# Reading an acyl carrier protein surface, one substitution at a time

Target, an acyl carrier protein from Streptomycetaceae: MTDQQQPAPAIHPRLRDLLVHELRIEPDALNPTSTLAAIGLDSLAEVELSVLLTEEFGTPVTEDQITGLHTLENLNRFFISTSQEG

Starting binder, a 71-residue minibinder: MSEEIRRRLRSLVEEAFIEPAEVVEPYLDEFVEWASREDPELEEHFRRLAARILRIAEKSERAREAAAANN

The two are predicted to dock like this:
Amino acid sequence: MTDQQQPAPAIHPRLRDLLVHELRIEPDALNPTSTLAAIGLDSLAEVELSVLLTEEFGTPVTEDQITGLHTLENLNRFFISTSQEG
Amino acid sequence: MSEEIRRRLRSLVEEAFIEPAEVVEPYLDEFVEWASREDPELEEHFRRLAARILRIAEKSERAREAAAANN
């Protein structure tokens, strides 16, 4: 069955900007299936991202929420979903 | 970065949602000075984090003031 796989949404332009500009992640590293660690999101960058997203959404976003996402694809889905709620 | 630095950052973010920016700002300055002694290579990162937390406090303060004006 091949219809279980859905294409990942493109990385939201705002999320890409935050990752590249603020966290200095290489644009070429932003592969959706990569783990957050593999794209360069270490423990310091996770703290910085949690604060960046808290400011962006106006509600708390924790390191644990980010760690639980595991991959860039999941972070992107989280970002898109949270942006639409706000 | 140490677990204590992370804990203090989390606490400062929480205070940013409930305290006026003028109350939070000296705590952020104290945090940057303390954390930079713990890990001097990260001073610029701590300053950027503090600036963002201050902006969170400023936005939250304005939102609370707007809500109070409507009541």

Where do these two chains meet? On the target, the site runs along helices carrying E22, S43, L44, V47, E48, V51, L52, T54, E55 and E63, with a loop at G58, T59 and P60. S43 is the serine that normally carries the protein's phosphopantetheine arm. Notice the mixture: nonpolar side chains with acids around them.

The binder answers in kind. From its first helix, R6 and R10 reach E63, and F17 packs against T54 and the loop. M1 and L42 lie against L44. From its third helix come H45, R48, L49, R52, R55 and I56.

Nobody has measured binding here: every structure and every effect below is a structure prediction model's output. Each mutant is compared with the best design so far, which at first is the starting binder.

## F17L with L49I

What happens if the binder's F17 becomes leucine while L49, on the third helix, becomes isoleucine? The modelled interaction stays about as strong, and the starting binder remains the best design so far. L17 still packs on T54 and P60 but loses G58 and T59; I49 keeps E48 and loses V51. Both substitutions swap one nonpolar side chain for another, which may be why so little changes.

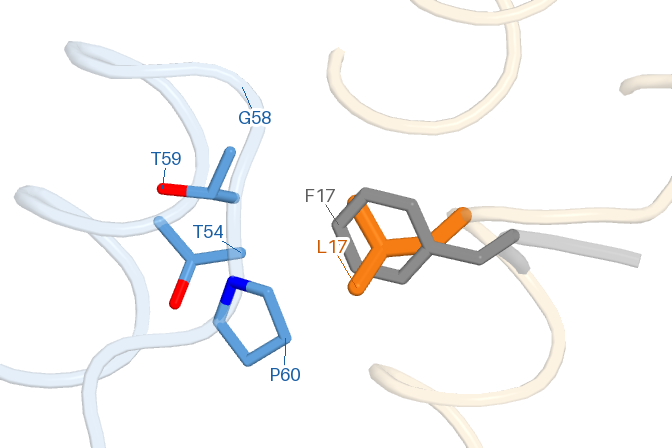
Close-up of F17L, with the old side chain in gray, the new one in orange and the target's T54, G58, T59 and P60 in blue. Dashes in these pictures mark polar contacts in a single prediction; the discussion ignores those that don't recur across predictions.

## L9N

L9, on the first helix, only grazes the target's V47. Does it matter if it becomes asparagine? Very much: the modelled interaction gets far weaker, and the substitution is dropped. Yet N9 packs on V47 more closely than L9 did, so touching more is not the same as binding better. A likely reason is polarity, since asparagine is a poor stand-in for a nonpolar leucine.

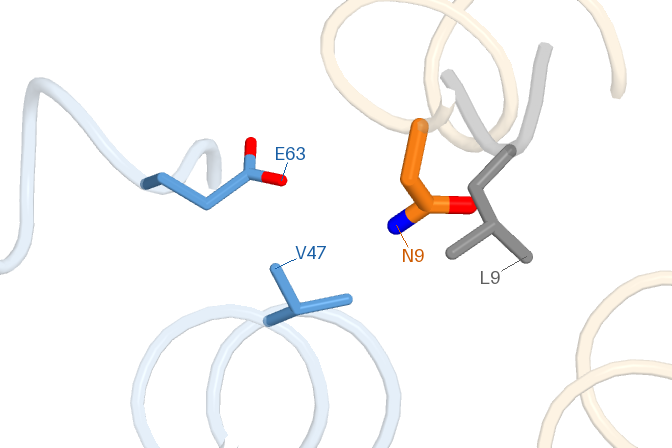
Close-up of L9N, with the target's V47 and E63.

## H45N

On the third helix, H45 packs on L44 and E48 and hydrogen-bonds to E48. What does the smaller asparagine do there? The modelled interaction gets stronger, so H45N is carried forward in the best design so far. N45 keeps the packing on L44 and the hydrogen bond to E48, while giving up the packing on E48. Nothing new is gained, so the contacts show what survives but not where the improvement comes from.

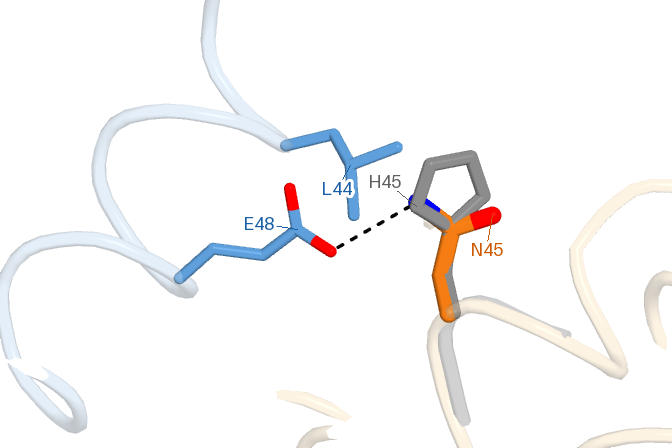
Close-up of H45N, with the target's L44 and E48.

## R6K with N45R

Now R6 becomes lysine and N45 becomes arginine. Do two positive side chains suit this acidic surface? The modelled interaction is essentially unchanged, and N45 and R6 stay. K6 loses the salt bridge to E63 and packs on V47 instead, while R45 forms salt bridges with D42 and E48. One plausible reading is that charge pairing lost at one position is offset at the other, but the pair was not separated.

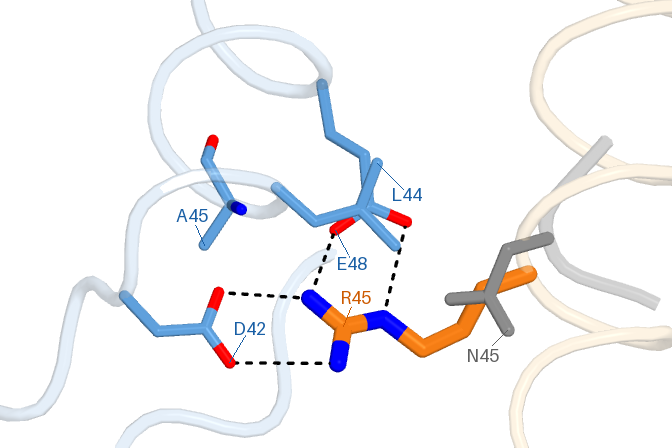
Close-up of N45R, with the target's D42, L44, A45 and E48.

## I53S

I53 sits on the third helix and hardly meets the target, coming near V51 only. Can it be traded for serine? The modelled interaction becomes much weaker, so I53 stays. S53 is just as distant from V51, and the one listed loss is R52's packing on E22. That seems too little to explain so large an effect. Perhaps the nonpolar side chain matters within the binder itself, though the contacts cannot show it.

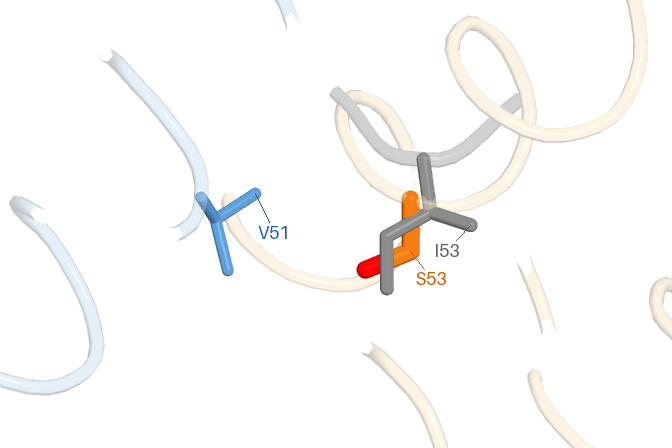
Close-up of I53S, with the target's V51.

## R6L with R52G

Two arginines change here: R6, paired with E63, becomes leucine, and R52, paired with E22 and packed on V51 and L52, becomes glycine. What follows? A weaker modelled interaction, and neither substitution is kept. L6 finds S43 and L44, but G52 merely skims V51 and E55. Both salt bridges vanish, a reasonable suspect near so many acids, though the two changes cannot be told apart.

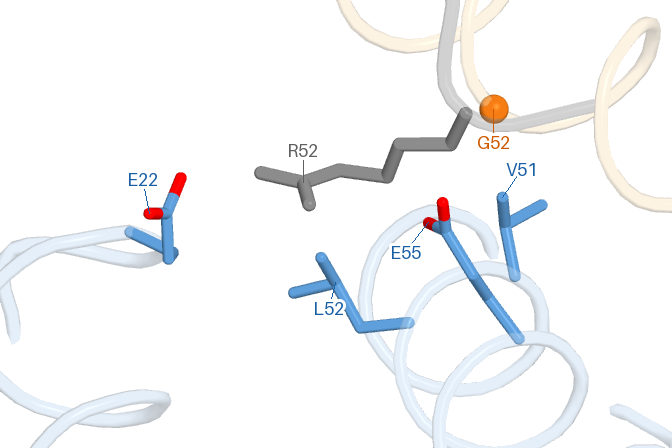
Close-up of R52G, with the target's E22, V51, L52 and E55.

## M1V

At the binder's first residue, M1 packs on L44 and V47. Would valine serve as well? Not quite: the modelled interaction weakens, and M1 stays. V1 keeps L44, loses V47 and makes a hydrogen bond to S43 through its own backbone. Elsewhere L49 gains V47 and R52 loses its packing on E22. With gains and losses on both sides, the contacts do not settle the cause.

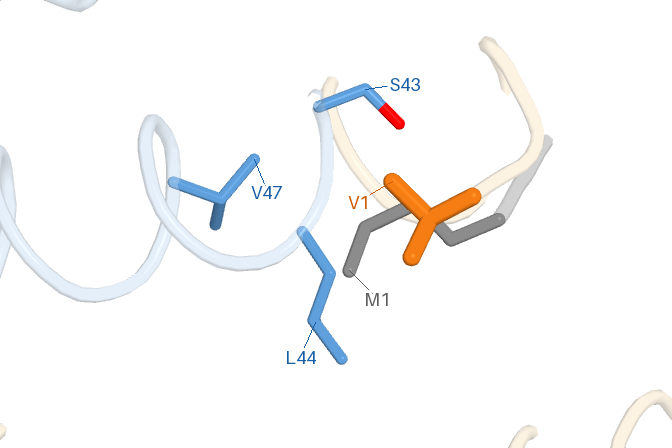
Close-up of M1V, with the target's S43, L44 and V47.

## R6N with I56Q

Suppose R6 becomes asparagine and, at the far end of the site, I56 becomes glutamine. Can uncharged polar side chains hold both places? The modelled interaction drops sharply, and both substitutions are discarded. N6 has no salt bridge to E63, and Q56 only brushes T54 and E55, where I56 packed. R10 does pair with D64, without rescuing the mutant. Lost charge and lost nonpolar surface may both contribute; their shares are unknown.

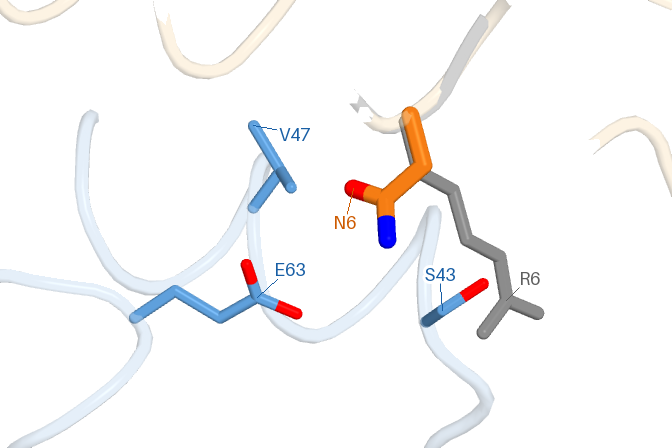
Close-up of R6N, with the old binder laid onto the new pose and the target's S43, V47 and E63.

## F17K

F17 lies against T54, G58, T59 and P60. What if that aromatic ring is replaced by lysine's charged chain? The modelled interaction is far weaker, and F17 remains. The model does not settle on a trustworthy placement for this mutant, so there are no new contacts to compare. The likeliest inference is that a positive charge replaces nonpolar packing poorly here.

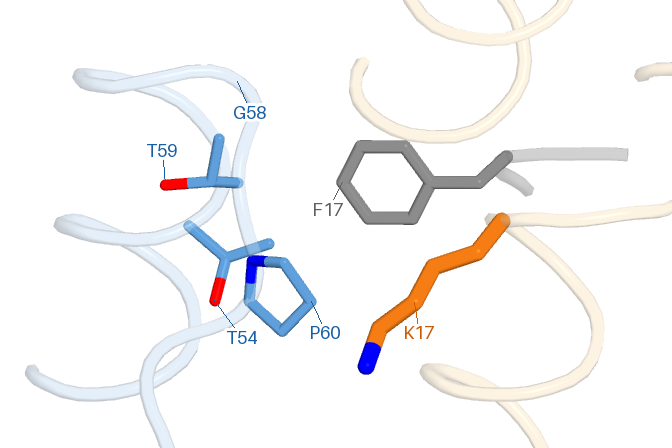
Close-up of F17K, with the target's T54, G58, T59 and P60.

## L42M

L42, in a loop, packs on the target's L44. Is methionine, also nonpolar, a fair exchange? The answer is a weaker modelled interaction, and L42 stays. M42 still packs on L44, and R48 even gains a salt bridge with E22. The listed contacts therefore give no reason for the decline.

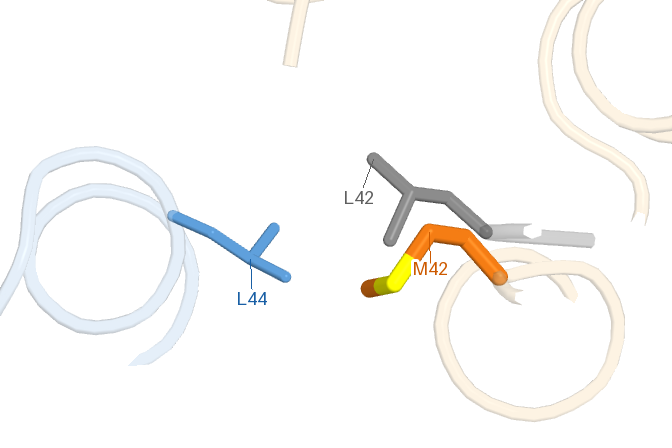
Close-up of L42M, with the target's L44.

## F17K with R52E

What if lysine at 17 is joined by glutamate at 52, so that R52's positive charge is reversed? The modelled interaction is again weaker than in the best design so far, which stands. The binder also settles in a different pose, so this is not a simple swap of side chains. K17 is left just grazing S43, while E52 packs on V47 and E63 and hydrogen-bonds to E63's backbone. Placing an acid beside E63 may be unfavorable, but the two substitutions share the result.

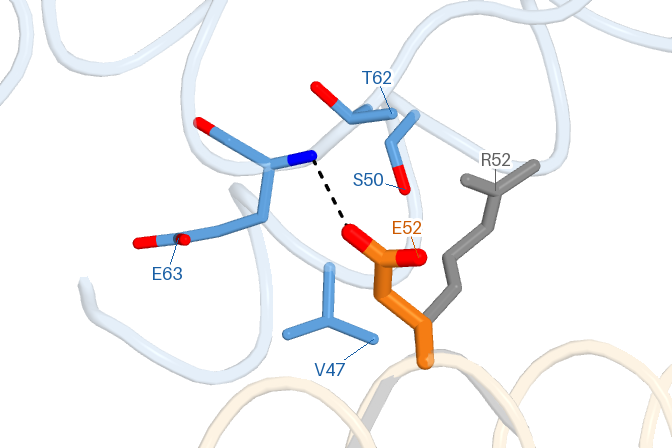
Close-up of R52E, with the old binder laid onto the new pose and the target's V47, S50, T62 and E63.

## M1P

Back to the first residue: can M1, packed on L44 and V47, become the stiffer proline? The modelled interaction comes out level, and M1 is retained. P1 keeps L44 and loses V47; L49 picks up V47, and R52 loses its packing on E22. Those are the same shifts seen with M1V, apart from valine's hydrogen bond to S43, so they do not explain why the two mutants differ.

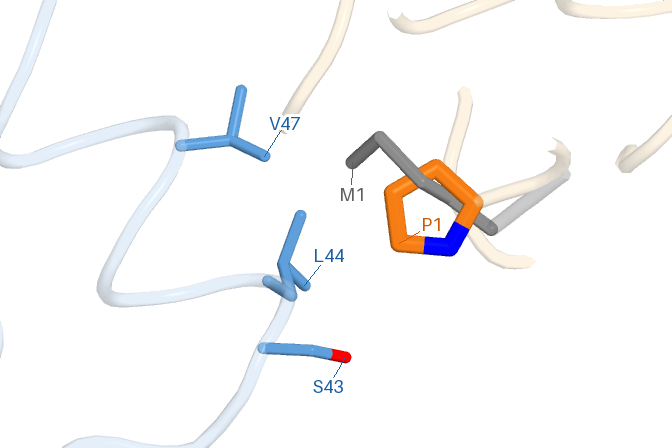
Close-up of M1P, with the target's S43, L44 and V47.

## R52I with K59Q

R52 spans E22, V51 and L52, and K59 barely meets E55. What if they become isoleucine and glutamine? The modelled interaction gets stronger, and both substitutions join H45N in the best design so far. I52 gives up the salt bridge with E22 but packs on V51, L52 and E55. Q59's side chain hydrogen-bonds to E55's backbone, and L49 gains V47. Nonpolar I52 plausibly suits V51 and L52, but the pair came together, so neither earns sole credit.

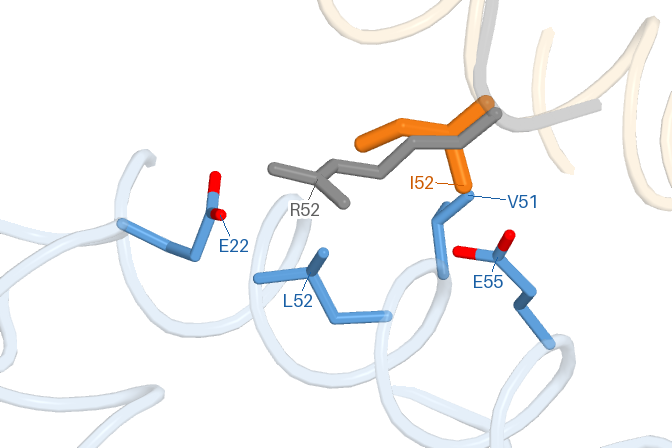
Close-up of R52I, with the target's E22, V51, L52 and E55.

## I52K

With Q59 in place, does a positive charge at 52 help after all? The modelled interaction falls a long way, and I52 stays. K52 does form a salt bridge with E22 and still packs on V51 and L52, but its packing on E55 goes, as does Q59's hydrogen bond. The charge pairing apparently does not repay what isoleucine's nonpolar side chain offered.

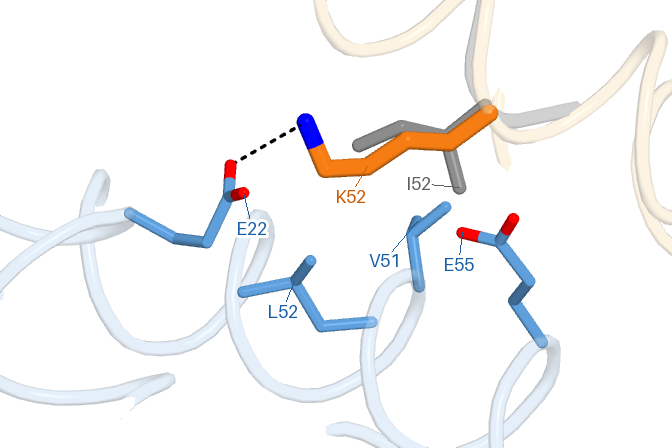
Close-up of I52K, with the target's E22, V51, L52 and E55.

## L49V

L49 now packs on V47, E48 and V51. Is the shorter valine enough? It seems not: the modelled interaction weakens, and L49 is kept. V49 holds E48 and V51 but no longer reaches V47. Valine simply has less nonpolar surface to offer, which may be the reason.

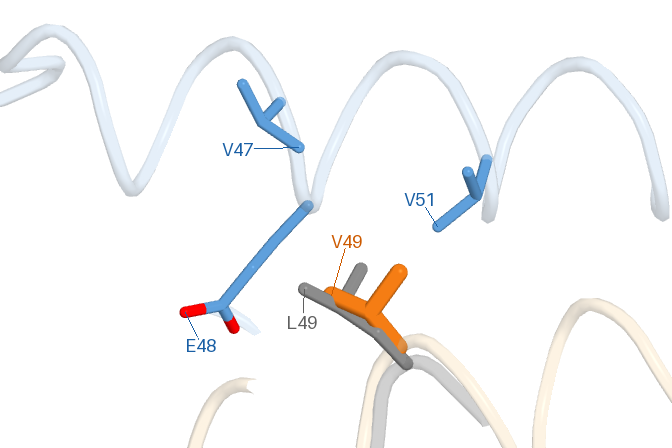
Close-up of L49V, with the target's V47, E48 and V51.

## I52M

Methionine is nonpolar like isoleucine, but unbranched and more flexible. Can it replace I52? The modelled interaction becomes weaker, so the best design so far is unchanged. M52 packs on V51 and L52 and loses E55. Its looser chain may hold less well against this surface.

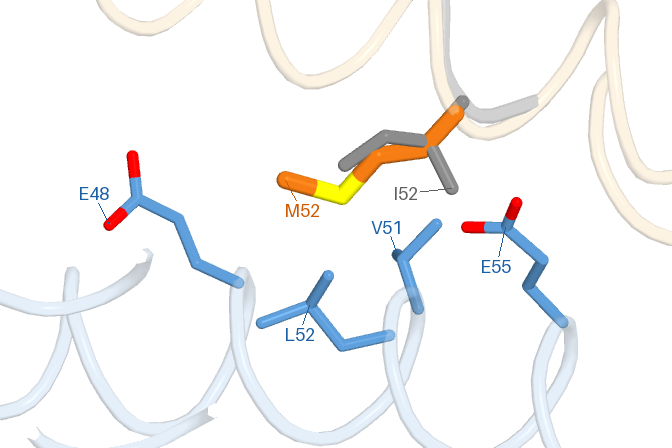
Close-up of I52M, with the target's E48, V51, L52 and E55.

## L9F

L9 still only skims V47. Would a larger, aromatic side chain make better use of the position? The modelled interaction gets much weaker, and L9 stays. F9 does pack on V47, yet the added contact brings no benefit. Its bulk may be hard to accommodate.

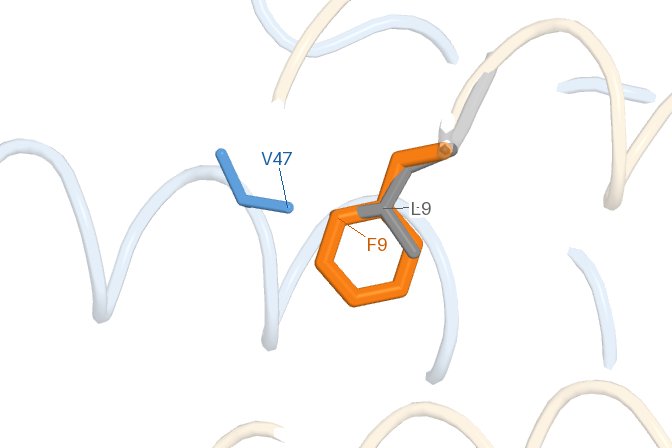
Close-up of L9F, with the target's V47.

## L42R

Could arginine at 42 draw on the acids around L44? The modelled interaction is weaker with it, and L42 is retained. R42 packs on L44, as L42 did, and gains no listed salt bridge. Charge beside a nonpolar leucine may cost something, but it cannot be the whole story, since uncharged methionine also falls short here.

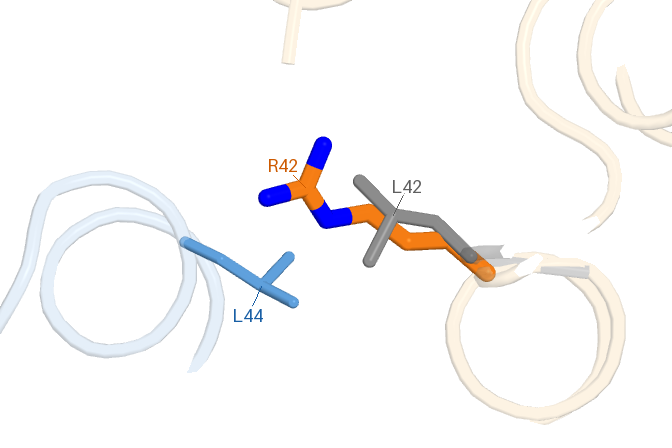
Close-up of L42R, with the target's L44.

## I52V

Valine keeps isoleucine's branching but is slightly smaller. Does I52 need its full size? Apparently not: the modelled interaction is nearly identical, and I52 simply stays. V52 packs on V51, L52 and E55 just as I52 does, although L49 loses V47. Similar shape and nonpolar character probably account for the tie.

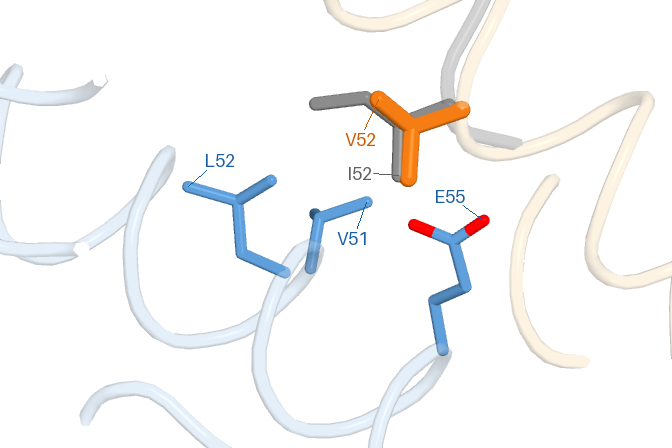
Close-up of I52V, with the target's V51, L52 and E55.

## The design that remains

The overall best design carries H45N, R52I and K59Q, and its modelled interaction is much stronger than the starting binder's.

Final binder: MSEEIRRRLRSLVEEAFIEPAEVVEPYLDEFVEWASREDPELEENFRRLAAIILRIAEQSERAREAAAANN

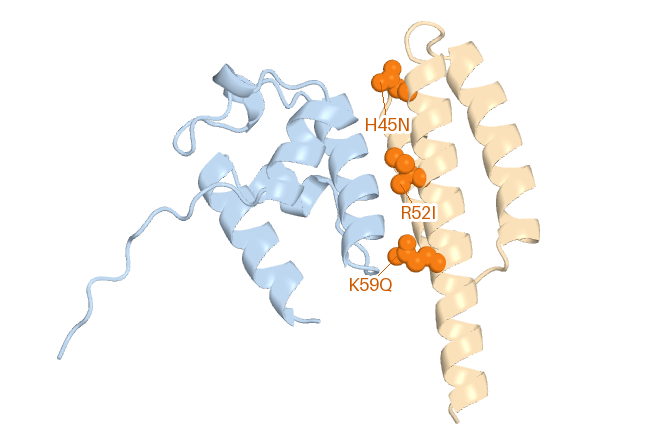
The whole final complex, with the target in pale blue, the binder in pale orange and the side chains that differ from the start as orange spheres.

## What this target wants from a binder

What, then, do the predictions favor? Against V51, L52 and E55, a branched nonpolar side chain at binder position 52: isoleucine and valine are level, while methionine and lysine are weaker. Near V47 and V51, leucine at 49 is favored over valine; isoleucine held level, though only alongside F17L.

By T54 and P60, position 17 calls for a nonpolar side chain. Phenylalanine is the safe choice, leucine looks tolerable, and lysine is best avoided. Against L44, leucine at 42 is favored over methionine or arginine. Position 1 accepts methionine or proline more readily than valine, for reasons the contacts leave open.

Facing L44 and E48, asparagine at 45 is favored over histidine. Around the acids, the final model pairs R6 and R10 with E63, R48 with E22, and R55 with E55. These arginines are sensible to keep, but R10, R48 and R55 were never varied, and R6 changed only alongside other residues. The same caution covers I56 and Q59.

Finally, look beyond the contacts. L9 and I53 scarcely meet the target, yet each substitution tried there weakens the modelled interaction greatly. The predictions favor leaving both alone, and not trusting an extra contact or salt bridge as proof of a better binder.